Changing a minibinder against a PilZ domain-containing protein

The surface covered by the starting binder was a patch of strands and neighbouring loops on a PilZ domain-containing protein from Acidobacteriota, with hydrophobic side chains flanked by charged ones. The binder, 90 residues long, met it with its third and fourth helices.

Target sequence: MGHEVAERRVNPRVSAVFDLQGIPDEGGVVARMQGADLSLGGLRCTSTADFPEMTQLAVRLLLPLAGEKQTEPVDVKAVVVRRHEIPSATSDDLRYELALFFTGLEGDAKDRISRFLES

Starting binder: NQRLERAFELLLNLLARAGNPRLVSFLEEFRKRVERILRKGPGSREELREAIAEAYRRFEREARFSDPEDQREAQRAFINVVVESFRAAQ

Predicted starting complex, target first:
């Protein structure tokens, strides 16, 4: 089995469930969100609040990492690139699906997301 | 704003290599629109967001590259234009 290291440098997207919050940079409603997938480039989630496309958010991720009793939040900036209302939501308050791209992921935040993706 | 100018130059150069001149012309007009919005000063952030969202929808539909790595590079370049536009609006 050959090993194909270089062509694996895309940002793999991992299906995962995790909690997060989103706060618009302009202020306003703090949205509770549940992540559905994650990569180093961004995430997809459901949300209690809707935001127009290109809204900038400060996002706080709560990623469970093995061996940690307390989950330290990961703070990262993001922008909403897609949004829609879920017509048959099974949760009565997570009614919007959002796709977010990260706009500045580096340092400890990047390291912690990488650890989660590998777990 | 040299950061925003550089961000636009990188994006437009990438798209010129893709051979879609109508998209390039649209994004040149988008650059001019961003500059006009920014000259209005404070209170124009919602207008800026709307202009960017419109431009991104067209970019997402029409920016096509034969190499997926070029597609991802163009995506990152567009997001950098978004970041620098809002920075300039502060």
């Amino acid at each position: 089995m050959g090993h194909e290291v270089a062509e694996r440098r895309v940002n793999p997207r991992v299906s995962a469930v995790f909690d997060l919050q989103g706060i618009p940079d302009e202020g306003g409603v703090v949205a509770r969100m549940q992540g559905a997938d994650l990569s180093l480039g961004g995430l997809r989630c459901t949300s209690t609040a809707d935001f127009p496309e290109m809204t900038q958010l400060a996002v706080r991720l709560l990623l469970p990492l093995a061996g940690e009793k307390q989950t330290e939040p990961v703070d990262v900036k993001a922008v909403v690139v897609r949004r829609h209302e879920i017509p048959s939501a099974t949760s009565d308050d997570l009614r919007y699906e959002l796709a977010l791209f990260f706009t500045g992921l580096e340092g400890d935040a990047k390291d912690r997301i990488s650890r989660f993706l590998e777990s | 704003n040299q950061r925003l100018e550089r961000a636009f130059e990188l994006l437009l150069n990438l798209l010129a290599r893709a051979g879609n001149p109508r998209l390039v012309s649209f994004l040149e007009e988008f650059r001019k629109r961003v500059e006009r919005i920014l000259r209005k000063g404070p209170g124009s952030r919602e207008e800026l967001r709307e202009a960017i969202a419109e431009a991104y929808r067209r970019f997402e539909r029409e920016a096509r590259f034969s190499d997926p790595e070029d597609q991802r590079e163009a995506q990152r370049a567009f997001i950098n234009v978004v970041v620098e536009s809002f920075r300039a609006a502060q």

All structures here were predicted, and every verdict on binding was computed from them rather than measured. Each trial changed the baseline, meaning the best design so far, and was judged against it. Changes were always made in the binder.

Trial 1 put methionine in place of both Ala53 and Gln75, and asparagine in place of Phe86. Predicted affinity fell sharply. The original residues had rested against the target's Glu53 and Met54, Phe101, and Gln56, respectively. The variant could not be placed reliably, so there were no new contacts to show which change mattered.

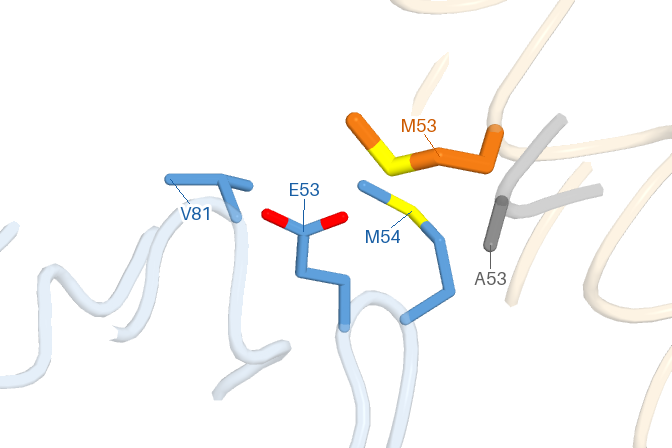
Methionine in place of Ala53 beside target Glu53, Met54 and Val81, with the old side chain gray, the new one orange and target residues blue. In every panel, a dashed line is a polar contact in that particular model; the text goes by what most predictions agree on, which may be fewer bonds.

Trial 2, with phenylalanine in place of Tyr56 and glutamate in place of Arg57, gave a far inferior predicted binder. Tyr56 had covered target Met54 and Val81, and Arg57 had formed a salt bridge with target Glu53. No dependable pose emerged. Setting two acids face to face was a plausible cause, though losing the tyrosine hydroxyl may also have counted.

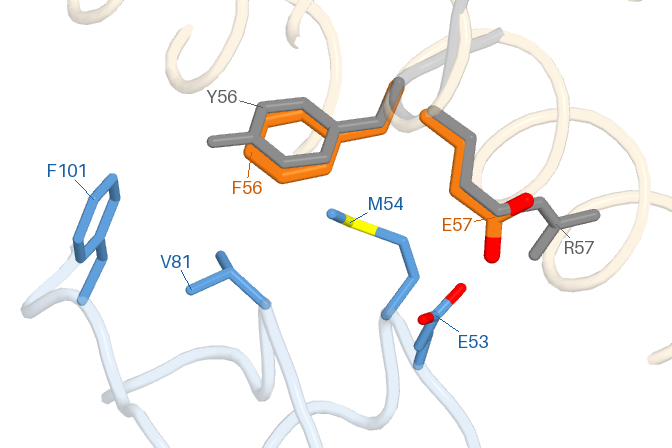
Phenylalanine and glutamate in place of Tyr56 and Arg57, laid onto the earlier pose near target Glu53, Met54 and Val81.

Trial 3 put lysine in place of Arg49, aspartate in place of Pro68 and tyrosine in place of Arg72. Together they strengthened modelled binding, and all three entered the baseline. Lys49 still touched target Met54, but traded contacts with Pro52 and the Glu53 backbone for a salt bridge to Glu26 and a hydrogen bond to Thr55. Binder position 68 had no consistent partner and position 72 only grazed the target, before and after. The gain could not be assigned to one change.

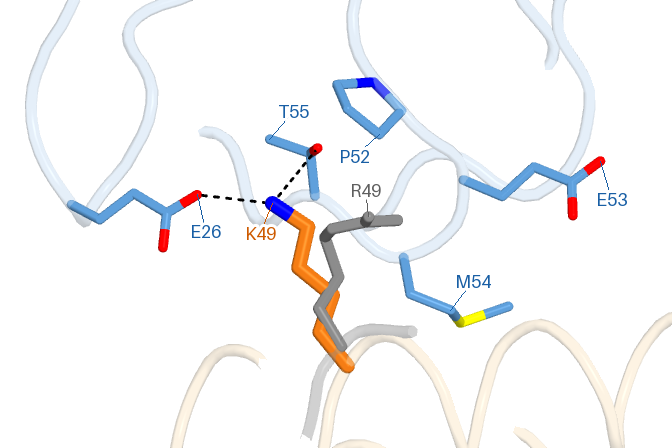
Lysine in place of Arg49, among target Glu26, Pro52, Glu53, Met54 and Thr55.

In trial 4, with glutamine in place of Glu69 and phenylalanine in place of Ile79, the computed interaction was disfavoured. Gln69 removed a negative charge near target Glu4. Ile79 had touched target Phe101 and Thr103, whereas the ring reached Met54, Val79, Val81 and Phe101. Elsewhere, however, binder Arg57, Glu60 and Arg76 lost contacts, perhaps because the extra bulk unsettled the fit.

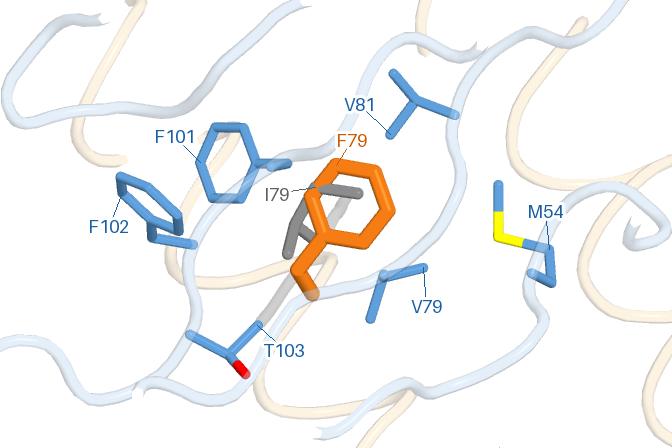
Phenylalanine in place of Ile79, near target Met54, Val79, Val81, Phe101 and Thr103.

Trial 5, tyrosine in place of Lys49, was predicted to be a strongly affinity-reducing change. Lysine had engaged target Glu26, Met54 and Thr55, and the variant had no trustworthy pose. Since arginine and lysine had both been accommodated, this site probably suited a flexible, positive side chain better than a stiff, neutral ring.

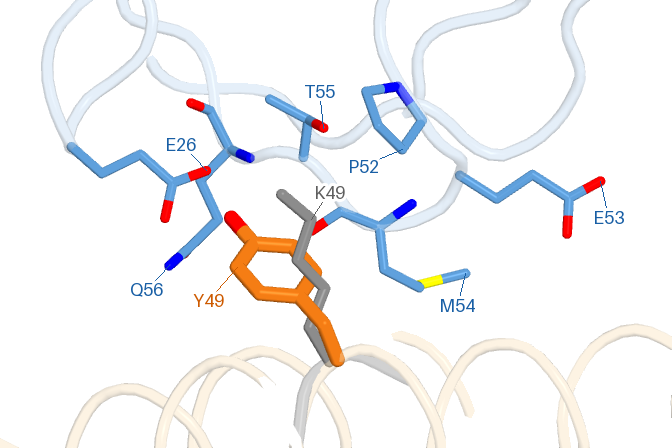
Tyrosine in place of Lys49, laid onto the earlier pose near target Glu26, Glu53, Met54 and Thr55.

Trial 6 put lysine in place of Arg76, which improved predicted affinity and was carried forward. Arginine had hydrogen-bonded to the backbone of target Phe102, while lysine lay against Phe101. The binder shifted, bringing its Phe59 and Glu60 onto target His3. The slimmer side chain may have allowed a better overall seating, worth more than the hydrogen bond it cost.

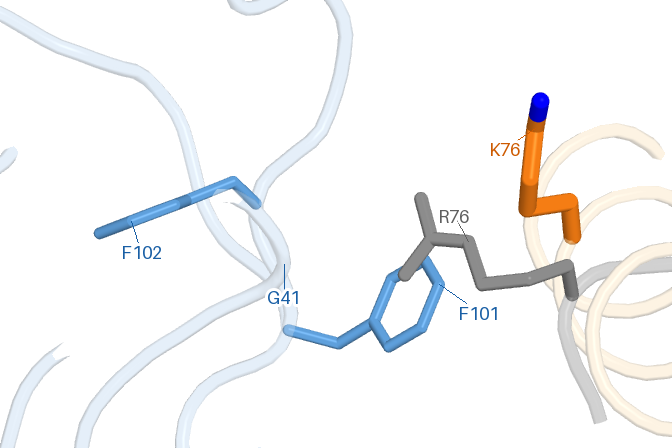
Lysine in place of Arg76, with target Gly41, Phe101 and Phe102.

With leucine in place of Ala74, the trial 7 design was expected to be an inferior binder. Alanine had just brushed target His3. Leucine found no lasting contact, and binder Ala63 and Gln71 lost backbone hydrogen bonds to that histidine, suggesting that the larger side chain disturbed its resting place.

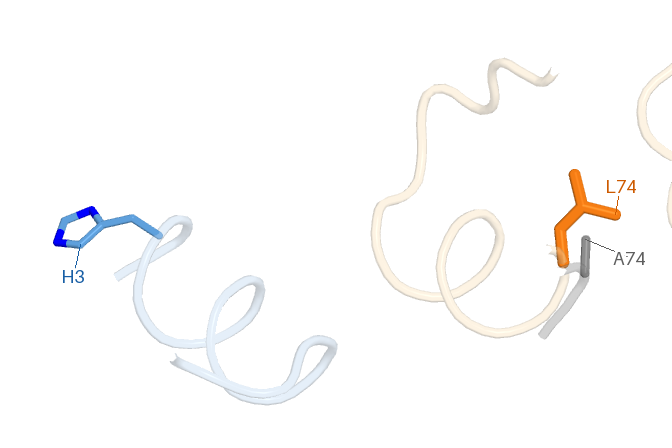
Leucine in place of Ala74, with target His3.

Trial 8 put lysine in place of Glu60 and glutamine in place of Tyr72, leaving modelled binding about as it was. Position 60 exchanged a salt bridge with target Arg82 for one with Glu53. Tyr72 had by then engaged target Glu7, Val10, Asn11 and Phe101, whereas glutamine only skimmed Arg9 and Val10. The pose moved, and new contacts from binder Tyr56 and Phe78 may have compensated. Neither change was kept.

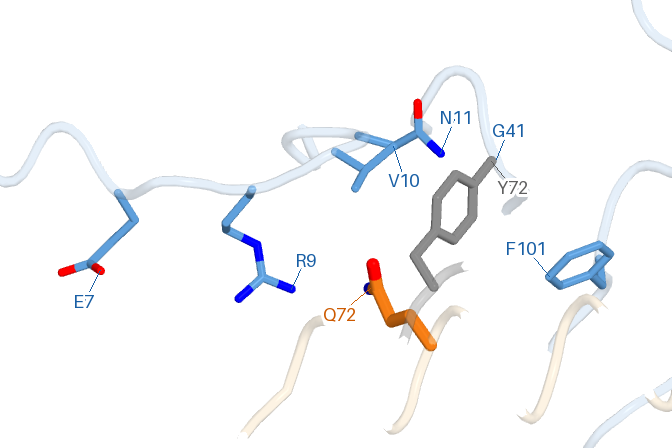
Glutamine in place of Tyr72, near target Glu7, Arg9, Val10, Asn11 and Phe101.

Trial 9 put tyrosine in place of Arg45 and isoleucine in place of both Val82 and Phe86. The predicted interaction was heavily disfavoured. Arg45 had paired with target Glu26, while the other two had touched target Met54 and Gln56. No credible complex resulted. The lost charge may have hurt, as may placing two beta-branched isoleucines a helical turn apart.

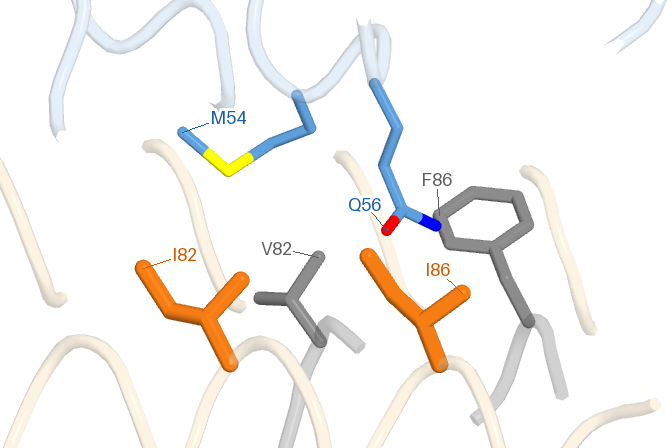
Isoleucine in place of both Phe86 and Val82, beside target Met54 and Gln56.

In trial 10, asparagine in place of Gln75 and isoleucine in place of Val83 greatly reduced computed affinity. Ile83 preserved the contact with target Thr103, but Asn75 held neither target His3 nor Phe101, and the binder shifted, its Phe59 also leaving His3. Asparagine, one carbon shorter than glutamine, may have lacked the reach, although it was not tested alone.

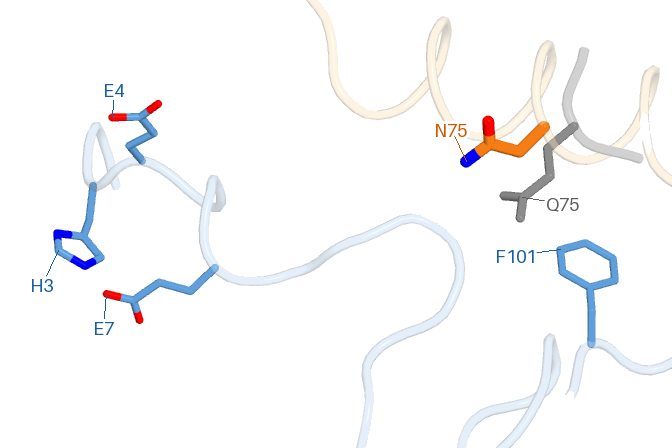
Asparagine in place of Gln75, with target His3, Glu4, Glu7 and Phe101.

Trial 11 put tryptophan in place of Arg45, alanine in place of Tyr56 and glutamate in place of Asp68. Predicted affinity weakened severely. Arg45 and Asp68 had formed salt bridges with target Glu26 and Arg9, and alanine was probably too small to replace the ring over target Met54 and Val81. The variant's placement was too uncertain to interpret.

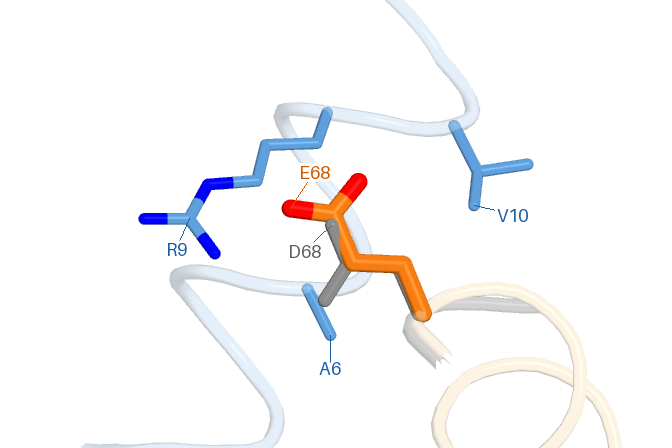
Glutamate in place of Asp68, laid onto the earlier pose near target Ala6, Arg9 and Val10.

Trial 12, with arginine in place of Lys32 and methionine in place of Phe86, gave a roughly equivalent predicted binder, and the baseline stood. Position 32 stayed out of the interface. Methionine touched target Gln56 more lightly than the ring had, suggesting that close packing there was dispensable.

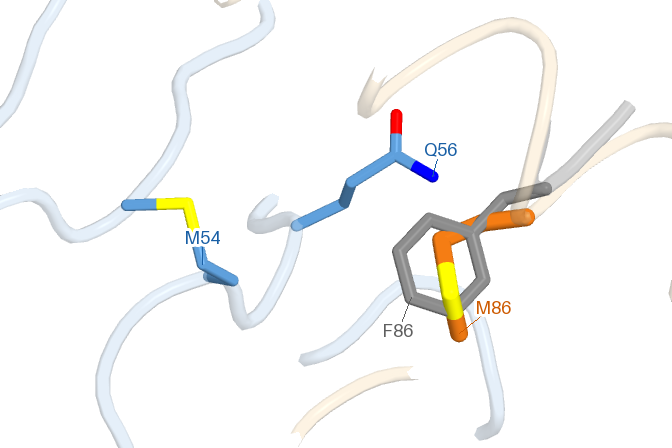
Methionine in place of Phe86, beside target Met54 and Gln56.

Trial 13 put arginine in place of Lys49 and alanine in place of Ile52. The pair strengthened modelled binding and joined the baseline. Arg49 returned to target Pro52 and the Glu53 backbone, and both positions still touched target Met54. Binder Ala53 gained contact with target Glu53, as did binder Ile79 with Met54. A smaller residue at 52 may have let the helices settle closer, but its effect could not be separated from the arginine's.

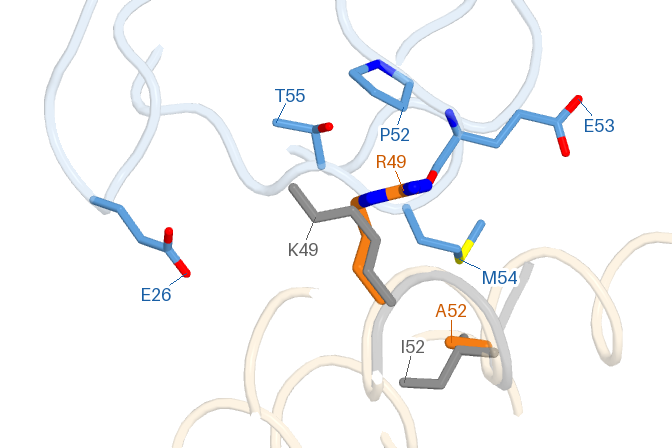
Arginine and alanine in place of Lys49 and Ile52, near target Glu26, Pro52, Glu53 and Met54.

In trial 14, with arginine in place of Glu69, the computed interaction was essentially unaffected, and the change was not kept. Both side chains merely grazed target Val10, which probably explains why even a charge reversal mattered so little.

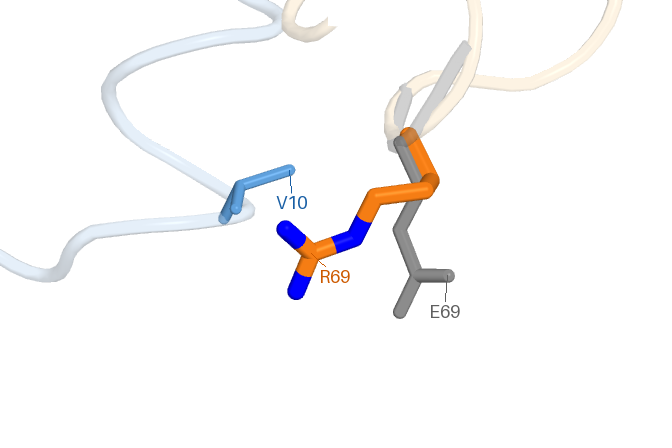
Arginine in place of Glu69, beside target Val10.

Trial 15, glutamine in place of Arg64 and asparagine in place of Gln90, was predicted to be about affinity-neutral and left the baseline alone. Both positions lay in binder loops, and only a glancing contact between Arg64 and target Met1 disappeared.

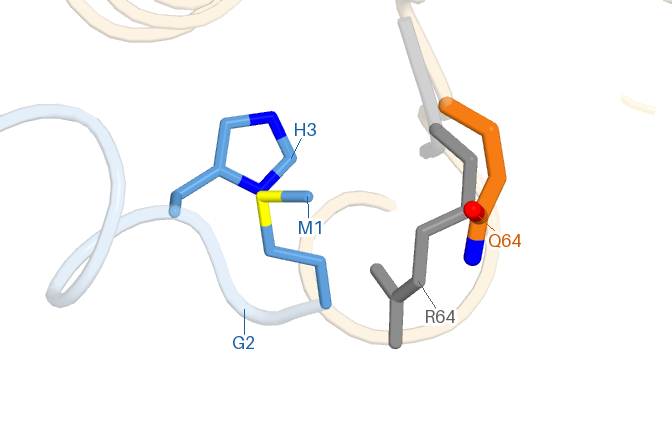
Glutamine in place of Arg64, with target Met1, Gly2 and His3.

Trial 16 put methionine in place of Ala52 and glutamate in place of Tyr56, and predicted affinity dropped steeply. Both still touched target Met54, and Glu56 even added a salt bridge to target Arg82. But the binder moved, its Tyr72 and Lys76 losing target Phe101. Added bulk at 52, a charge on the hydrophobic patch, or both could have displaced it.

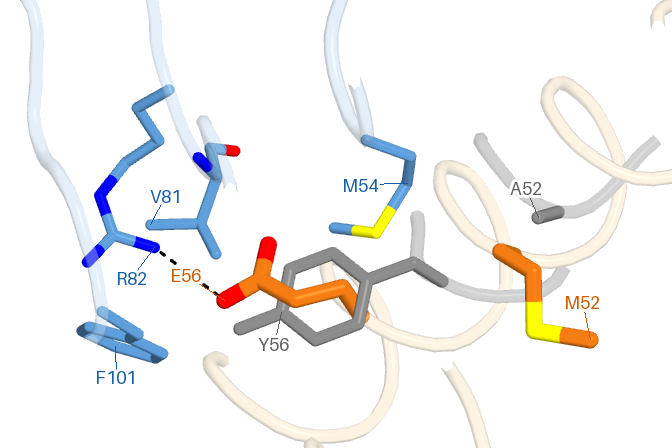
Glutamate and methionine in place of Tyr56 and Ala52, near target Met54, Val81, Arg82 and Phe101.

With glutamine in place of Arg57 and leucine in place of Phe59, the trial 17 design was expected to bind about equally well and was not adopted. Gln57 replaced the salt bridge to target Glu53 with a hydrogen bond, and Leu59 let go of target His3. A neutral polar partner apparently sufficed for Glu53.

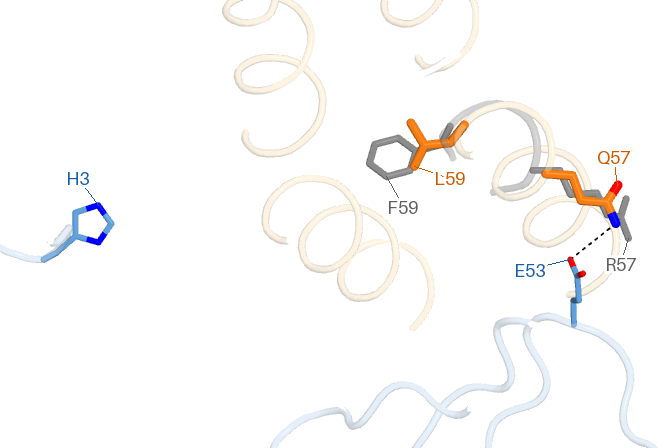
Glutamine and leucine in place of Arg57 and Phe59, with target His3 and Glu53.

Trial 18 put proline in place of Arg45, alanine in place of Gln75 and arginine in place of Lys76, greatly weakening modelled binding. Their contacts with target Glu26, His3 and Phe101 vanished, and the binder adopted a different pose. Proline can strain a helix, but the other two changes could equally have contributed.

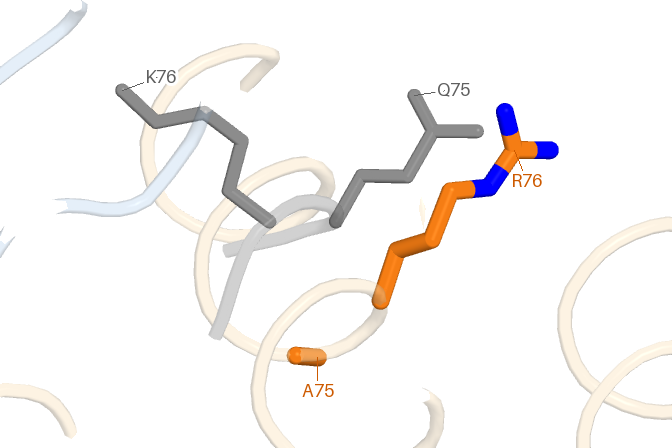
Alanine and arginine in place of Gln75 and Lys76, with the old binder laid onto the new pose and no target residue near enough to draw.

Trial 19 put valine in place of Asp68, lysine in place of Tyr72 and isoleucine in place of Val82. The predicted interaction was strongly disfavoured. Ile82 still met target Met54, but positions 68 and 72 were left touching only target Val10. Losing the salt bridge to target Arg9, the hydrogen bond to Asn11 and the ring's broad packing was a likely cause, though Ile82 could not be ruled out.

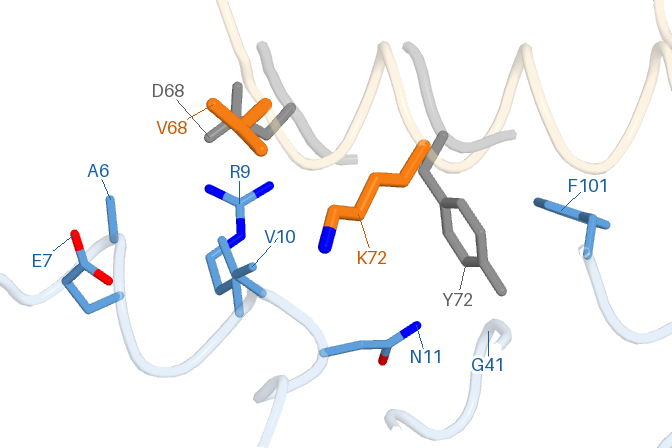
Lysine and valine in place of Tyr72 and Asp68, near target Arg9, Val10, Asn11 and Phe101.

The best design was the baseline set in trial 13, predicted to bind far better than the start. It carried alanine in place of Ile52, aspartate in place of Pro68, tyrosine in place of Arg72 and lysine in place of Arg76, with Arg49 restored.

Final binder: NQRLERAFELLLNLLARAGNPRLVSFLEEFRKRVERILRKGPGSREELREAAAEAYRRFEREARFSDDEDQYEAQKAFINVVVESFRAAQ

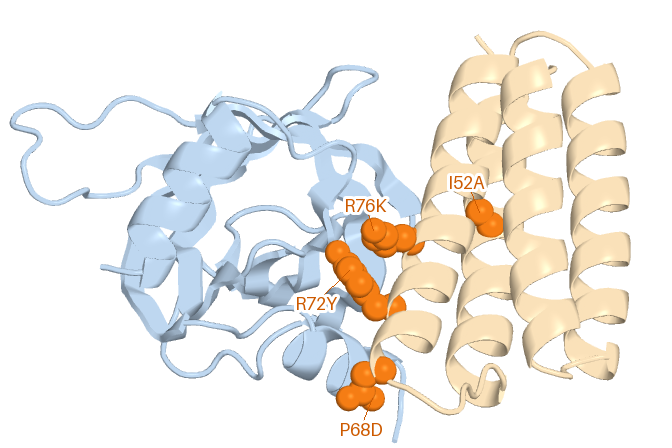
The final complex, with the target pale blue, the binder pale orange and side chains that differ from the start as orange spheres.

The predictions favoured a binder that covered the target's hydrophobic Met54, Val79, Val81 and Phe101 without crowding them. On the binder, that meant a small Ala52, an aromatic Tyr56, the moderately sized Ile79 and Val82, and the long side chains of Gln75 and Lys76. Around this centre they favoured complementary chemistry: binder Arg45 opposite target Glu26, a flexible positive residue at binder position 49, and a hydrogen-bond donor at 57 for target Glu53. Binder Asp68 and Tyr72 met the target's N-terminal helix, although glutamine at 72 was tolerated alongside another change.

The clearest things to avoid, each tested alone, were tyrosine at binder position 49, leucine at 74 and arginine rather than lysine at 76. Every variant that altered binder Arg45, Tyr56, Gln75 or Val82 was predicted to bind far worse, but always with other changes present, so the case for keeping them was less direct. Binder positions 32, 64, 69 and 90, at or beyond the edge of the interface, appeared to leave the most freedom.